# Design review: a minibinder for a glutaredoxin domain-containing protein

The target is a glutaredoxin domain-containing protein from an unclassified member of Candidatus Methanoperedenaceae, and the stretch used here may be only one domain of it. Structures and binding changes alike are computed by a model from predicted interfaces; none is measured.

Target sequence: MKVQVYTTDLCPNCKRLKKALESQKKAYKEVKMATSEALTELNMNGVFTMAAPVLQVEDTFYTYEKLFKDDDLDLELLKRILKDVEEDVEEDVEEDVEEDVEEAEEIGEVSA

Starting binder, 83 residues: GPLFNADKMNKKEIKKGLKIVVKRLKIVIKERKSEKNKSGYEKAAIVRMQELVDVGKEAIASNDEELMRRMLRILERYLQMAQ

Structure prediction before any mutation:
């Protein structure tokens, strides 16, 4: 699962998002918005914003306005975003539905 | 509308256009820095615009036609948002 957080300097909401991802044990890559590469990537995906952060999960981008209300991070939305991607990855885990209650080995597990 | 048609400009025109956009961003930054009692968001936006100026300057210095063309398109749109 590809998770990237686009950040600027002096960004309290960037810190809030990163801490929320860490508390959910999600690995992510921090990308500085102040590079031509980041600007190009954001432009190719239709993202034009003066606000940070921007969250990318796989090919979907979520801007500050989607993630925050009045500087409060929408944790329920974040959990749903991350859960939906995990369900897509886990669809290949198959059905060891036997009585062995061992959890299927977590794939793409969040590792820093 | 857009001030420049980057797709139809040659390298010389692109570089001149990019210098104009960078200059205009610097003017917006100066105007916003002179405001008093700025919020944290207003301060962050100034930092963001300074970053955009730096990217534009780097593209100009690179003299890379395709990089300059992309940055002209992107940065002009940010300038329109900032004005």
């Amino acid at each position: 699962m590809k998770v990237q957080v686009y950040t600027t300097d002096l960004c309290p909401n960037c810190k809030r998002l990163k801490k929320a991802l860490e508390s959910q044990k999600k690995a992510y890559k921090e990308v500085k918005m102040a590079t031509s590469e980041a600007l190009t990537e954001l432009n190719m995906n239709g993202v034009f914003t003066m606000a940070a952060p921007v969250l990318q999960v796989e090919d979907t981008f979520y801007t500050y306005e989607k993630l925050f209300k009045d500087d409060d991070l929408d944790l329920e939305l974040l959990k749903r975003i991350l859960k939906d991607v995990e369900e897509d990855v886990e669809e290949d885990v198959e059905e060891d539905v036997e009585e062995d209650v061992e959890e299927a080995e977590e794939i793409g597990e969040v590792s820093a | 509308g857009p001030l420049f048609n980057a797709d139809k400009m040659n390298k010389k025109e692109i570089k001149k256009g990019l210098k104009i956009v960078v200059k205009r961003l610097k003017i917006v930054i100066k105007e916003r820095k002179s405001e008093k009692n700025k919020s944290g968001y207003e301060k962050a936006a100034i930092v963001r615009m300074q970053e955009l100026v730096d990217v534009g300057k780097e593209a100009i210095a690179s003299n890379d036609e395709e990089l300059m063309r992309r940055m002209l398109r992107i940065l002009e749109r940010y300038l329109q948002m900032a004005q």

## 1. L52W with L75Y

This candidate makes two replacements in the binder, L52W in helix 2 and L75Y in helix 3. Next to the parent sequence, here the starting binder, it is predicted to bind the target far worse. The parent's L52 rests against target L39 and M50, while L75 only grazes L39. The model finds no placement of the double variant it trusts, so the new contacts are unknown. Two bulky aromatics may simply be too large for this greasy area, though the pair doesn't show which one hurts. The parent stays as it was.

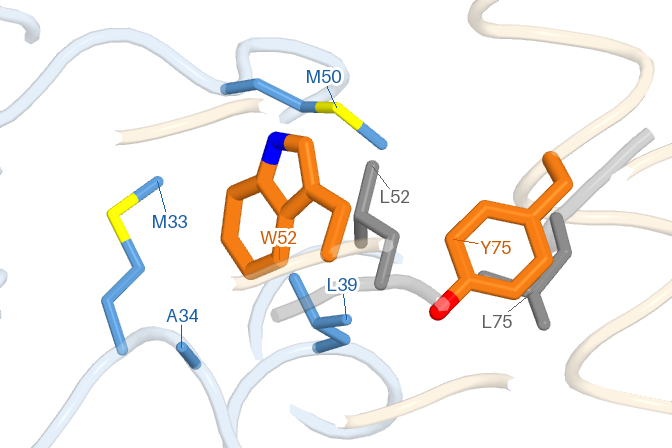
Binder replacements L52W and L75Y near target M33, A34, L39 and M50, with old side chains gray, new ones orange and target residues blue. Here and below, any dashes link polar atoms that lie close in one sampled model; the text counts only contacts that most of the models share.

## 2. I74K

The next replacement is I74K, in helix 3 of the binder. The short version: likely much worse binding. I74 sits against L39 and N43, both on a target helix, and gives L39 a greasy partner. Lysine brings a positive charge to that spot, which L39 probably cannot repay. The model offers no reliable pose for the variant, and I74 is kept.

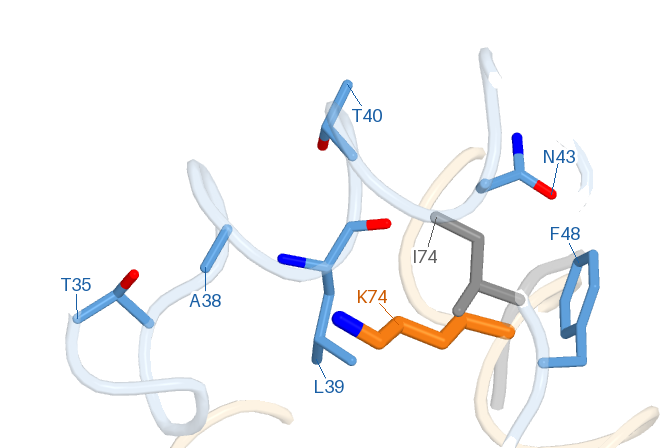
Binder replacement I74K, laid onto the earlier design's pose, near target T35, A38, L39, T40, N43 and F48.

## 3. I74Y

The same binder position is tried with an aromatic, I74Y. Binding strength for this variant seems far lower than for the parent sequence, by the model's estimate. Isoleucine's contacts with target L39 and N43 are the ones at stake, and again no dependable pose replaces them. Tyrosine is less polar than lysine but much larger than isoleucine, so size is a plausible problem here. I74 remains.

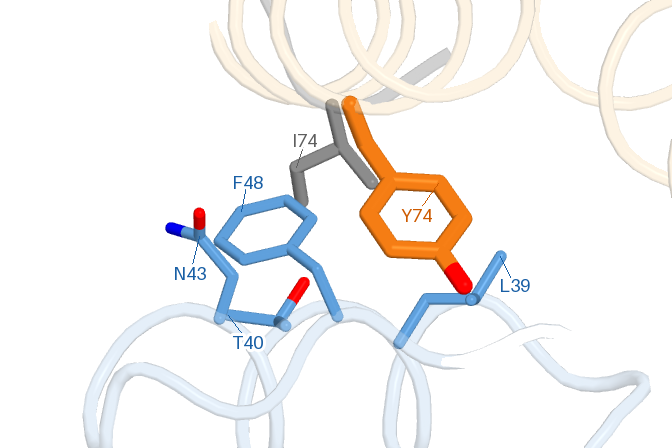
Binder replacement I74Y, laid onto the earlier design's pose, near target L39, T40, N43 and F48.

## 4. R77E

R77E reverses a charge one helical turn further along helix 3 of the binder. If it is made, binding to the target is likely to be comparable. R77 lies against target F48, a loop residue, and E77 still does. The like result suggests that this contact does not depend on a positive charge. With nothing gained, the parent keeps R77.

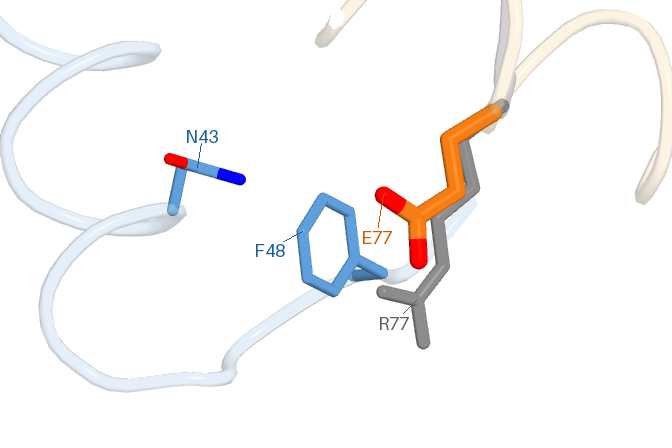
Binder replacement R77E near target N43 and F48.

## 5. A45S

A45S is a small change in helix 2 of the binder. Next to the parent sequence, the variant is predicted to bind the target better. A45 has no lasting contact with the target; S45 touches M50, in a target loop. Serine adds one small polar group with little extra bulk, which may be why it fits. S45 is carried forward, and the parent sequence now includes it.

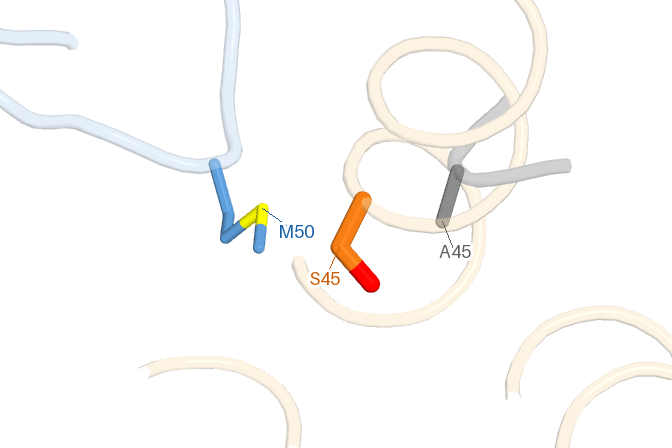
Binder replacement A45S near target M50.

## 6. Y41F with E51R

Two helix 2 residues of the binder change together, Y41F and E51R. The short version: likely much worse binding. In the parent, Y41 lies against target A51, Y64 and E65. E51 touches T8 and A34, and its side chain hydrogen-bonds to the backbone of D9, despite the acidic side chain of D9 nearby. Arginine might look like a better match for that acid, but the model settles on no pose to support the idea. Losing the glutamate's hydrogen bond is one possible cause; the tyrosine's lost hydroxyl is another. Both residues stay.

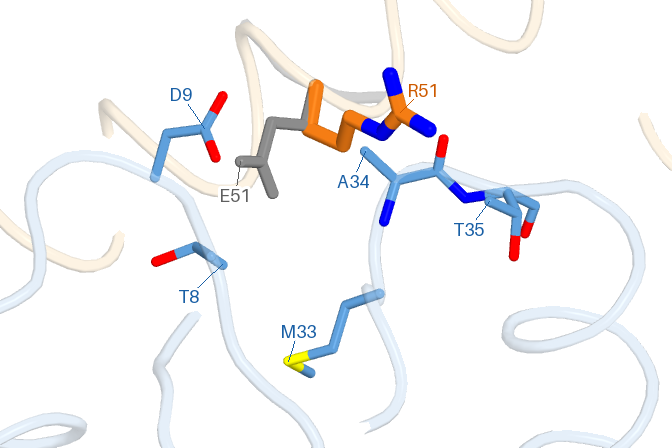
Binder replacement E51R, laid onto the earlier design's pose, near target T8, D9, M33, A34 and T35.

## 7. R77H

R77H returns to helix 3 of the binder. Binding strength for this variant seems far lower than for the parent sequence, according to the model. Yet H77 touches target F48, just as R77 does and as E77 did. The contacts therefore don't explain the drop, and the shared F48 contact is clearly no guarantee of a good result. R77 is retained.

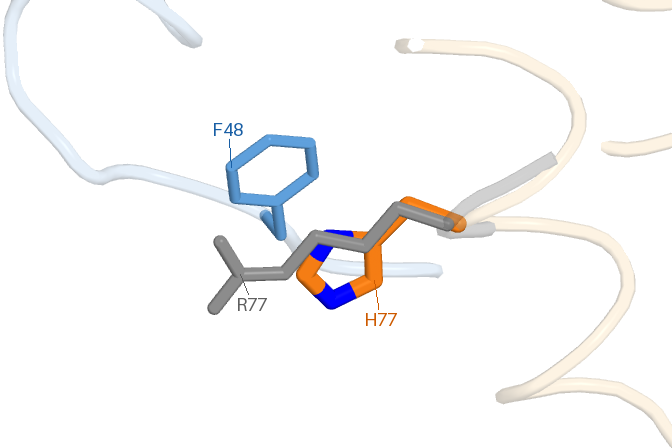
Binder replacement R77H near target F48.

## 8. A59V

A59V adds bulk further along helix 2 of the binder. If it is made, binding to the target is likely to be poorer. A59 makes no lasting contact, and V59 only brushes target S36. Elsewhere, binder M71 gains L39, but Y41 loses Y64, and R48 loses both M33 and its side chain's hydrogen bond to the backbone of T49. The larger side chain may disturb the fit at a distance, costing more than it brings. A59 stays.

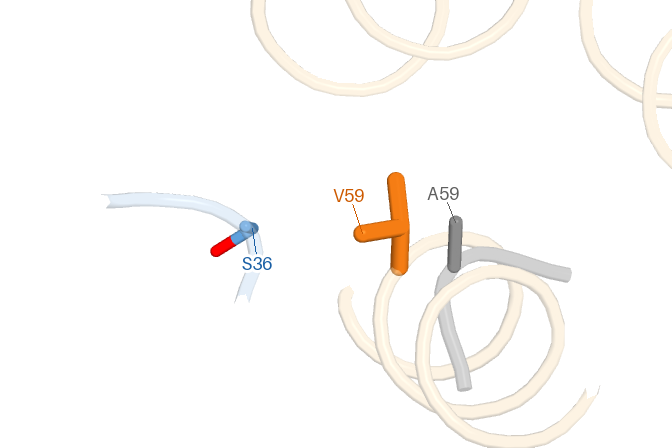
Binder replacement A59V near target S36.

## 9. I74M with Y78S

This candidate changes two neighbors on helix 3 of the binder, I74M and Y78S. Next to the parent sequence, it is predicted to bind the target far worse. I74 covers target L39 and N43; Y78 reaches L39, F48, T49 and M50. No credible pose emerges for the variant. Serine is far smaller than tyrosine and has no ring to offer those residues, a likely cost, but methionine's share cannot be separated. Neither replacement is kept.

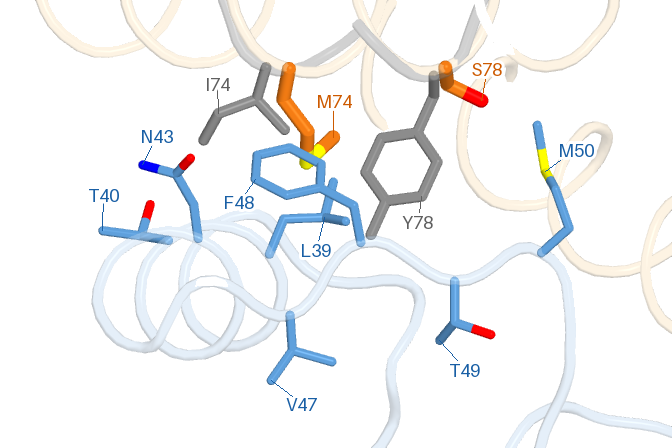
Binder replacements I74M and Y78S, laid onto the earlier design's pose, near target L39, T40, N43, V47, F48, T49 and M50.

## 10. E51W with V55Y

Helix 2 of the binder now receives two aromatics, E51W and V55Y. The short version: likely much worse binding. E51 provides the hydrogen bond to the D9 backbone and touches T8 and A34, while V55 nestles against A34, T35, S36 and L39. The variant has no pose the model stands behind. Both new side chains are much larger than the old, so crowding is a fair guess, with the blame unassigned. The parent is unchanged.

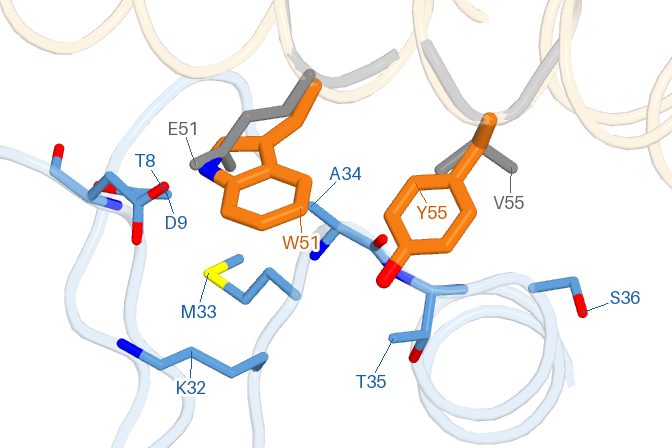
Binder replacements E51W and V55Y, laid onto the earlier design's pose, near target T8, D9, K32, M33, A34, T35 and S36.

## 11. Y41H with R77K

Y41H in helix 2 of the binder is paired with R77K in helix 3. Binding strength for this variant seems far lower than for the parent sequence, again as a prediction. Y41 touches target A51, Y64 and E65, and H41 keeps no lasting contact. K77 still meets F48, while unchanged R48 loses its hydrogen bond to the T49 backbone. The smaller histidine probably gives up useful surface, though the pairing leaves lysine's part open. Y41 and R77 stay.

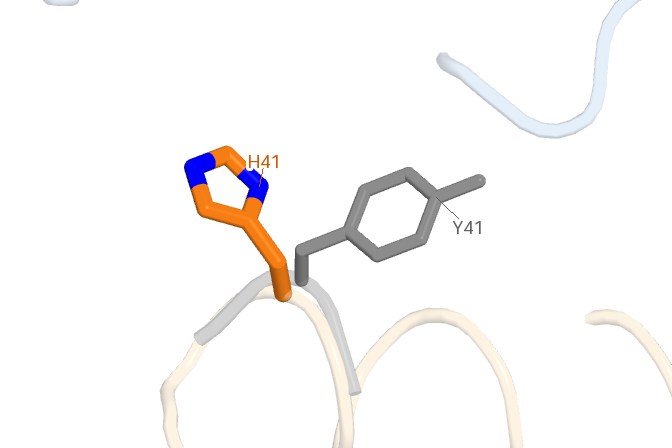
Binder replacement Y41H, with the old binder laid onto the new pose; no target residue is close enough to be drawn.

## 12. E51H with Y78L

This candidate combines E51H in helix 2 of the binder with Y78L in helix 3. If both are made, binding to the target is likely to be much poorer. At stake are E51's hydrogen bond to the D9 backbone and Y78's broad contact with L39, F48, T49 and M50. The model's pose is too uncertain to show what replaces them. Leucine stays greasy but lacks the aromatic ring, which may matter beside these residues; histidine could equally be at fault. Neither is adopted.

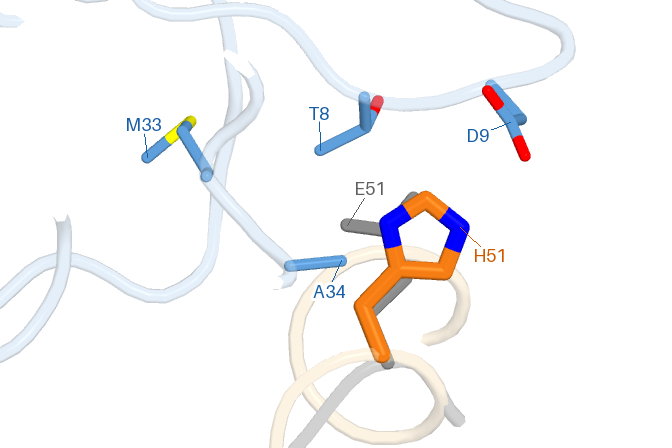
Binder replacement E51H, laid onto the earlier design's pose, near target T8, D9, M33 and A34.

## 13. E51D with A82G

E51D keeps the acid in helix 2 of the binder but shortens it, and A82G trims helix 3 near its end. Next to the parent sequence, the variant is predicted to bind the target far worse. E51 makes the contacts already described around D9, and A82 merely skims M50. No trustworthy pose is available. Aspartate's shorter reach may not serve the D9 backbone, but glycine could also loosen the helix. The parent holds.

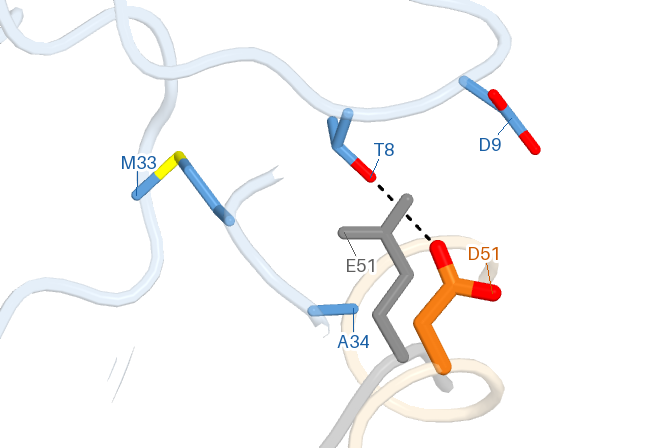
Binder replacement E51D near target T8, D9, M33 and A34.

## 14. L52Y

L52Y tests a single aromatic at the middle of helix 2 of the binder. The short version: likely much worse binding. In the current parent L52 rests on target L39. Y52 actually gains ground, touching A34, L39 and M50 and hydrogen-bonding through its side chain to the M50 backbone. Meanwhile, Y41 loses A51 and Y64, and R48 loses M33. The extra bulk probably unsettles its neighbors. L52 is retained.

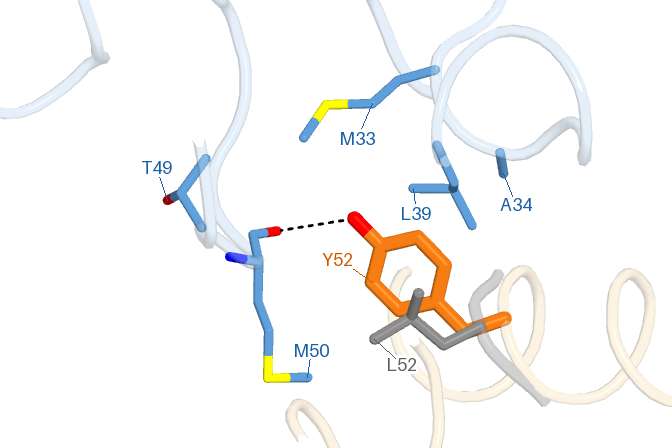
Binder replacement L52Y near target M33, A34, L39, T49 and M50.

## 15. S34A with R48F

S34A in helix 1 of the binder comes with R48F in helix 2. Binding strength for this variant seems far higher than for the parent sequence, in the model's view. Residue 34 has no lasting target contact before or after. R48 touches M33 and M50 and hydrogen-bonds to the T49 backbone; F48 gives up that bond but covers T8, M33, A34, L39 and M50. The side chains of Y41 and S45 also gain hydrogen bonds to the M50 backbone, while E51 loses A34 and Y78 loses F48 and T49. A greasy ring likely suits this mostly greasy patch, though the two replacements were not separated. Both are carried forward.

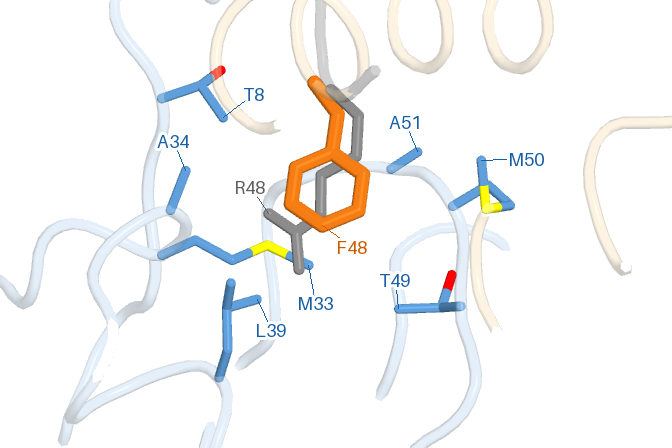
Binder replacement R48F near target T8, M33, A34, L39, T49, M50 and A51.

## 16. L52I

L52I swaps one greasy side chain for another in helix 2 of the binder. If it is made, binding to the target is likely to be comparable. Both residues rest on target L39. Other changes point both ways: A44 gains A51, E51 gains D9 and Y78 gains a hydrogen bond to N43, while S45 loses its bond to the M50 backbone, F48 loses T8 and M81 loses T49. Similar size and greasiness probably account for the even result. L52 stays.

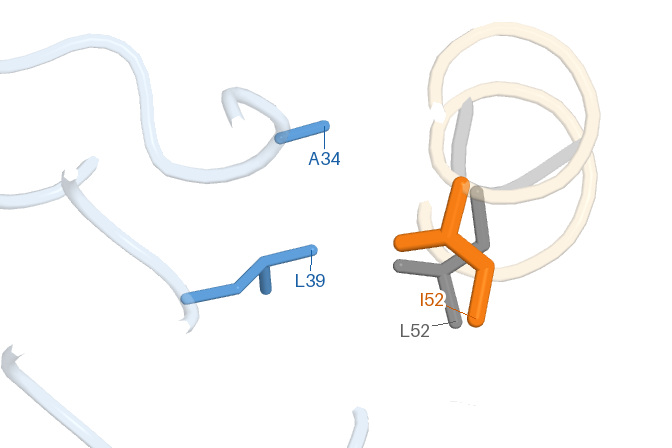
Binder replacement L52I near target A34 and L39.

## 17. E51D with V55I

E51D appears again in helix 2 of the binder, now beside V55I. Next to the parent sequence, this variant is predicted to bind the target far worse. D51 touches A34 but no longer holds the D9 backbone or T8. I55 keeps A34 and L39 and adds T35. Y41 and S45 both lose their hydrogen bonds to the M50 backbone, and F48 loses T8. The shorter acid is a plausible weak point, although isoleucine's effect is not isolated. The parent stays.

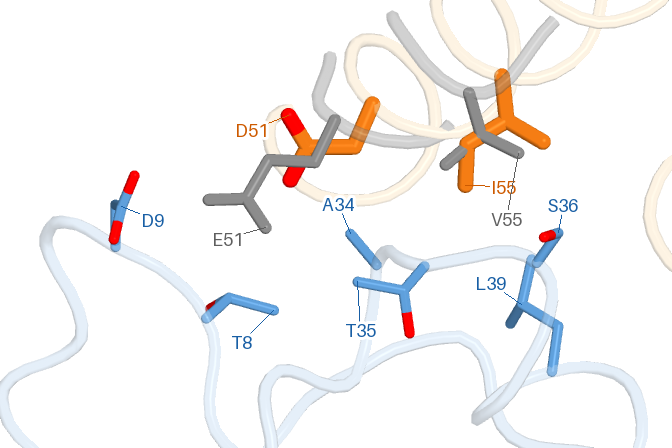
Binder replacements E51D and V55I near target T8, D9, A34, T35, S36 and L39.

## 18. F48Y with E51L

The last candidate puts F48Y and E51L together in helix 2 of the binder. The short version: likely much worse binding. Y48 touches T8, M33, M50 and A51 but misses A34 and L39, which F48 covers. L51 meets T8 and A34 without the hydrogen bond to the D9 backbone. Y78 gains F48, yet Y41 loses its contact and hydrogen bond with M50. Leucine cannot supply the lost polar interaction, a likely part of the cost; the added hydroxyl at 48 may be another. F48 and E51 remain.

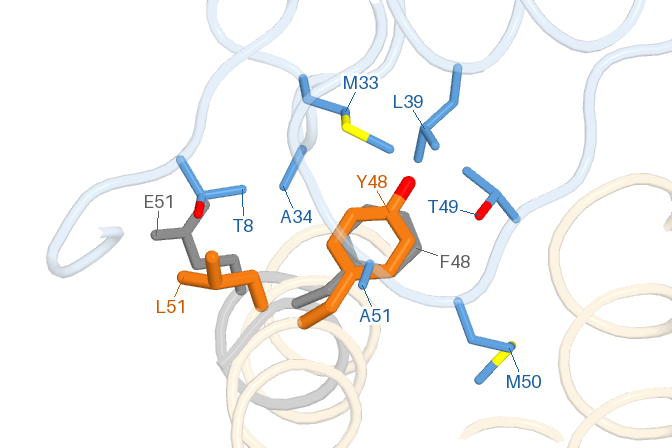
Binder replacements F48Y and E51L near target T8, M33, A34, L39, T49, M50 and A51.

## The resulting sequence

The best design overall carries S34A, A45S and R48F, and its predicted binding is far better than the starting binder's.

Final binder: GPLFNADKMNKKEIKKGLKIVVKRLKIVIKERKAEKNKSGYEKASIVFMQELVDVGKEAIASNDEELMRRMLRILERYLQMAQ

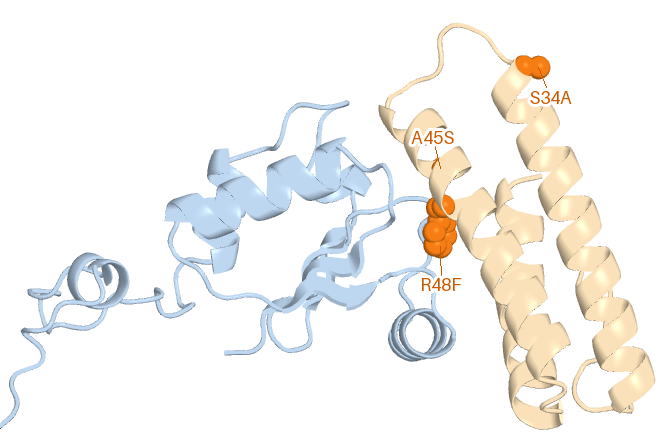
The whole final complex, with the target pale blue, the binder pale orange and the side chains that differ from the start shown as orange spheres.

## What this target wants from a binder

The predictions favor a greasy center on helix 2 of the binder, facing target L39, M33, A34 and M50. Phenylalanine at 48 fits that need, with the caveat that it arrived alongside S34A. At 52, leucine and isoleucine look interchangeable, whereas tyrosine alone is costly and tryptophan fails in a pair. V55 is best left alone, since both tested changes there sit in failing pairs.

Around that center, small polar touches help. Serine at 45 is favored on its own evidence, and Y41 is worth keeping, though its replacements were only tried in pairs. Glutamate at 51 looks valuable for its hydrogen bond to the D9 backbone: arginine, tryptophan, histidine, aspartate and leucine all appear in much weaker candidates, but never alone.

On helix 3, I74 should stay greasy and moderate in size; lysine and tyrosine each fail there singly. Y78 probably needs its ring, though serine and leucine were tested only in company. Position 77 accepts arginine or glutamate but not histidine, for reasons the contacts don't reveal.

Above all, avoid added bulk where the fit is already close, as with L52Y and A59V. A new contact is no gain if its neighbors lose theirs.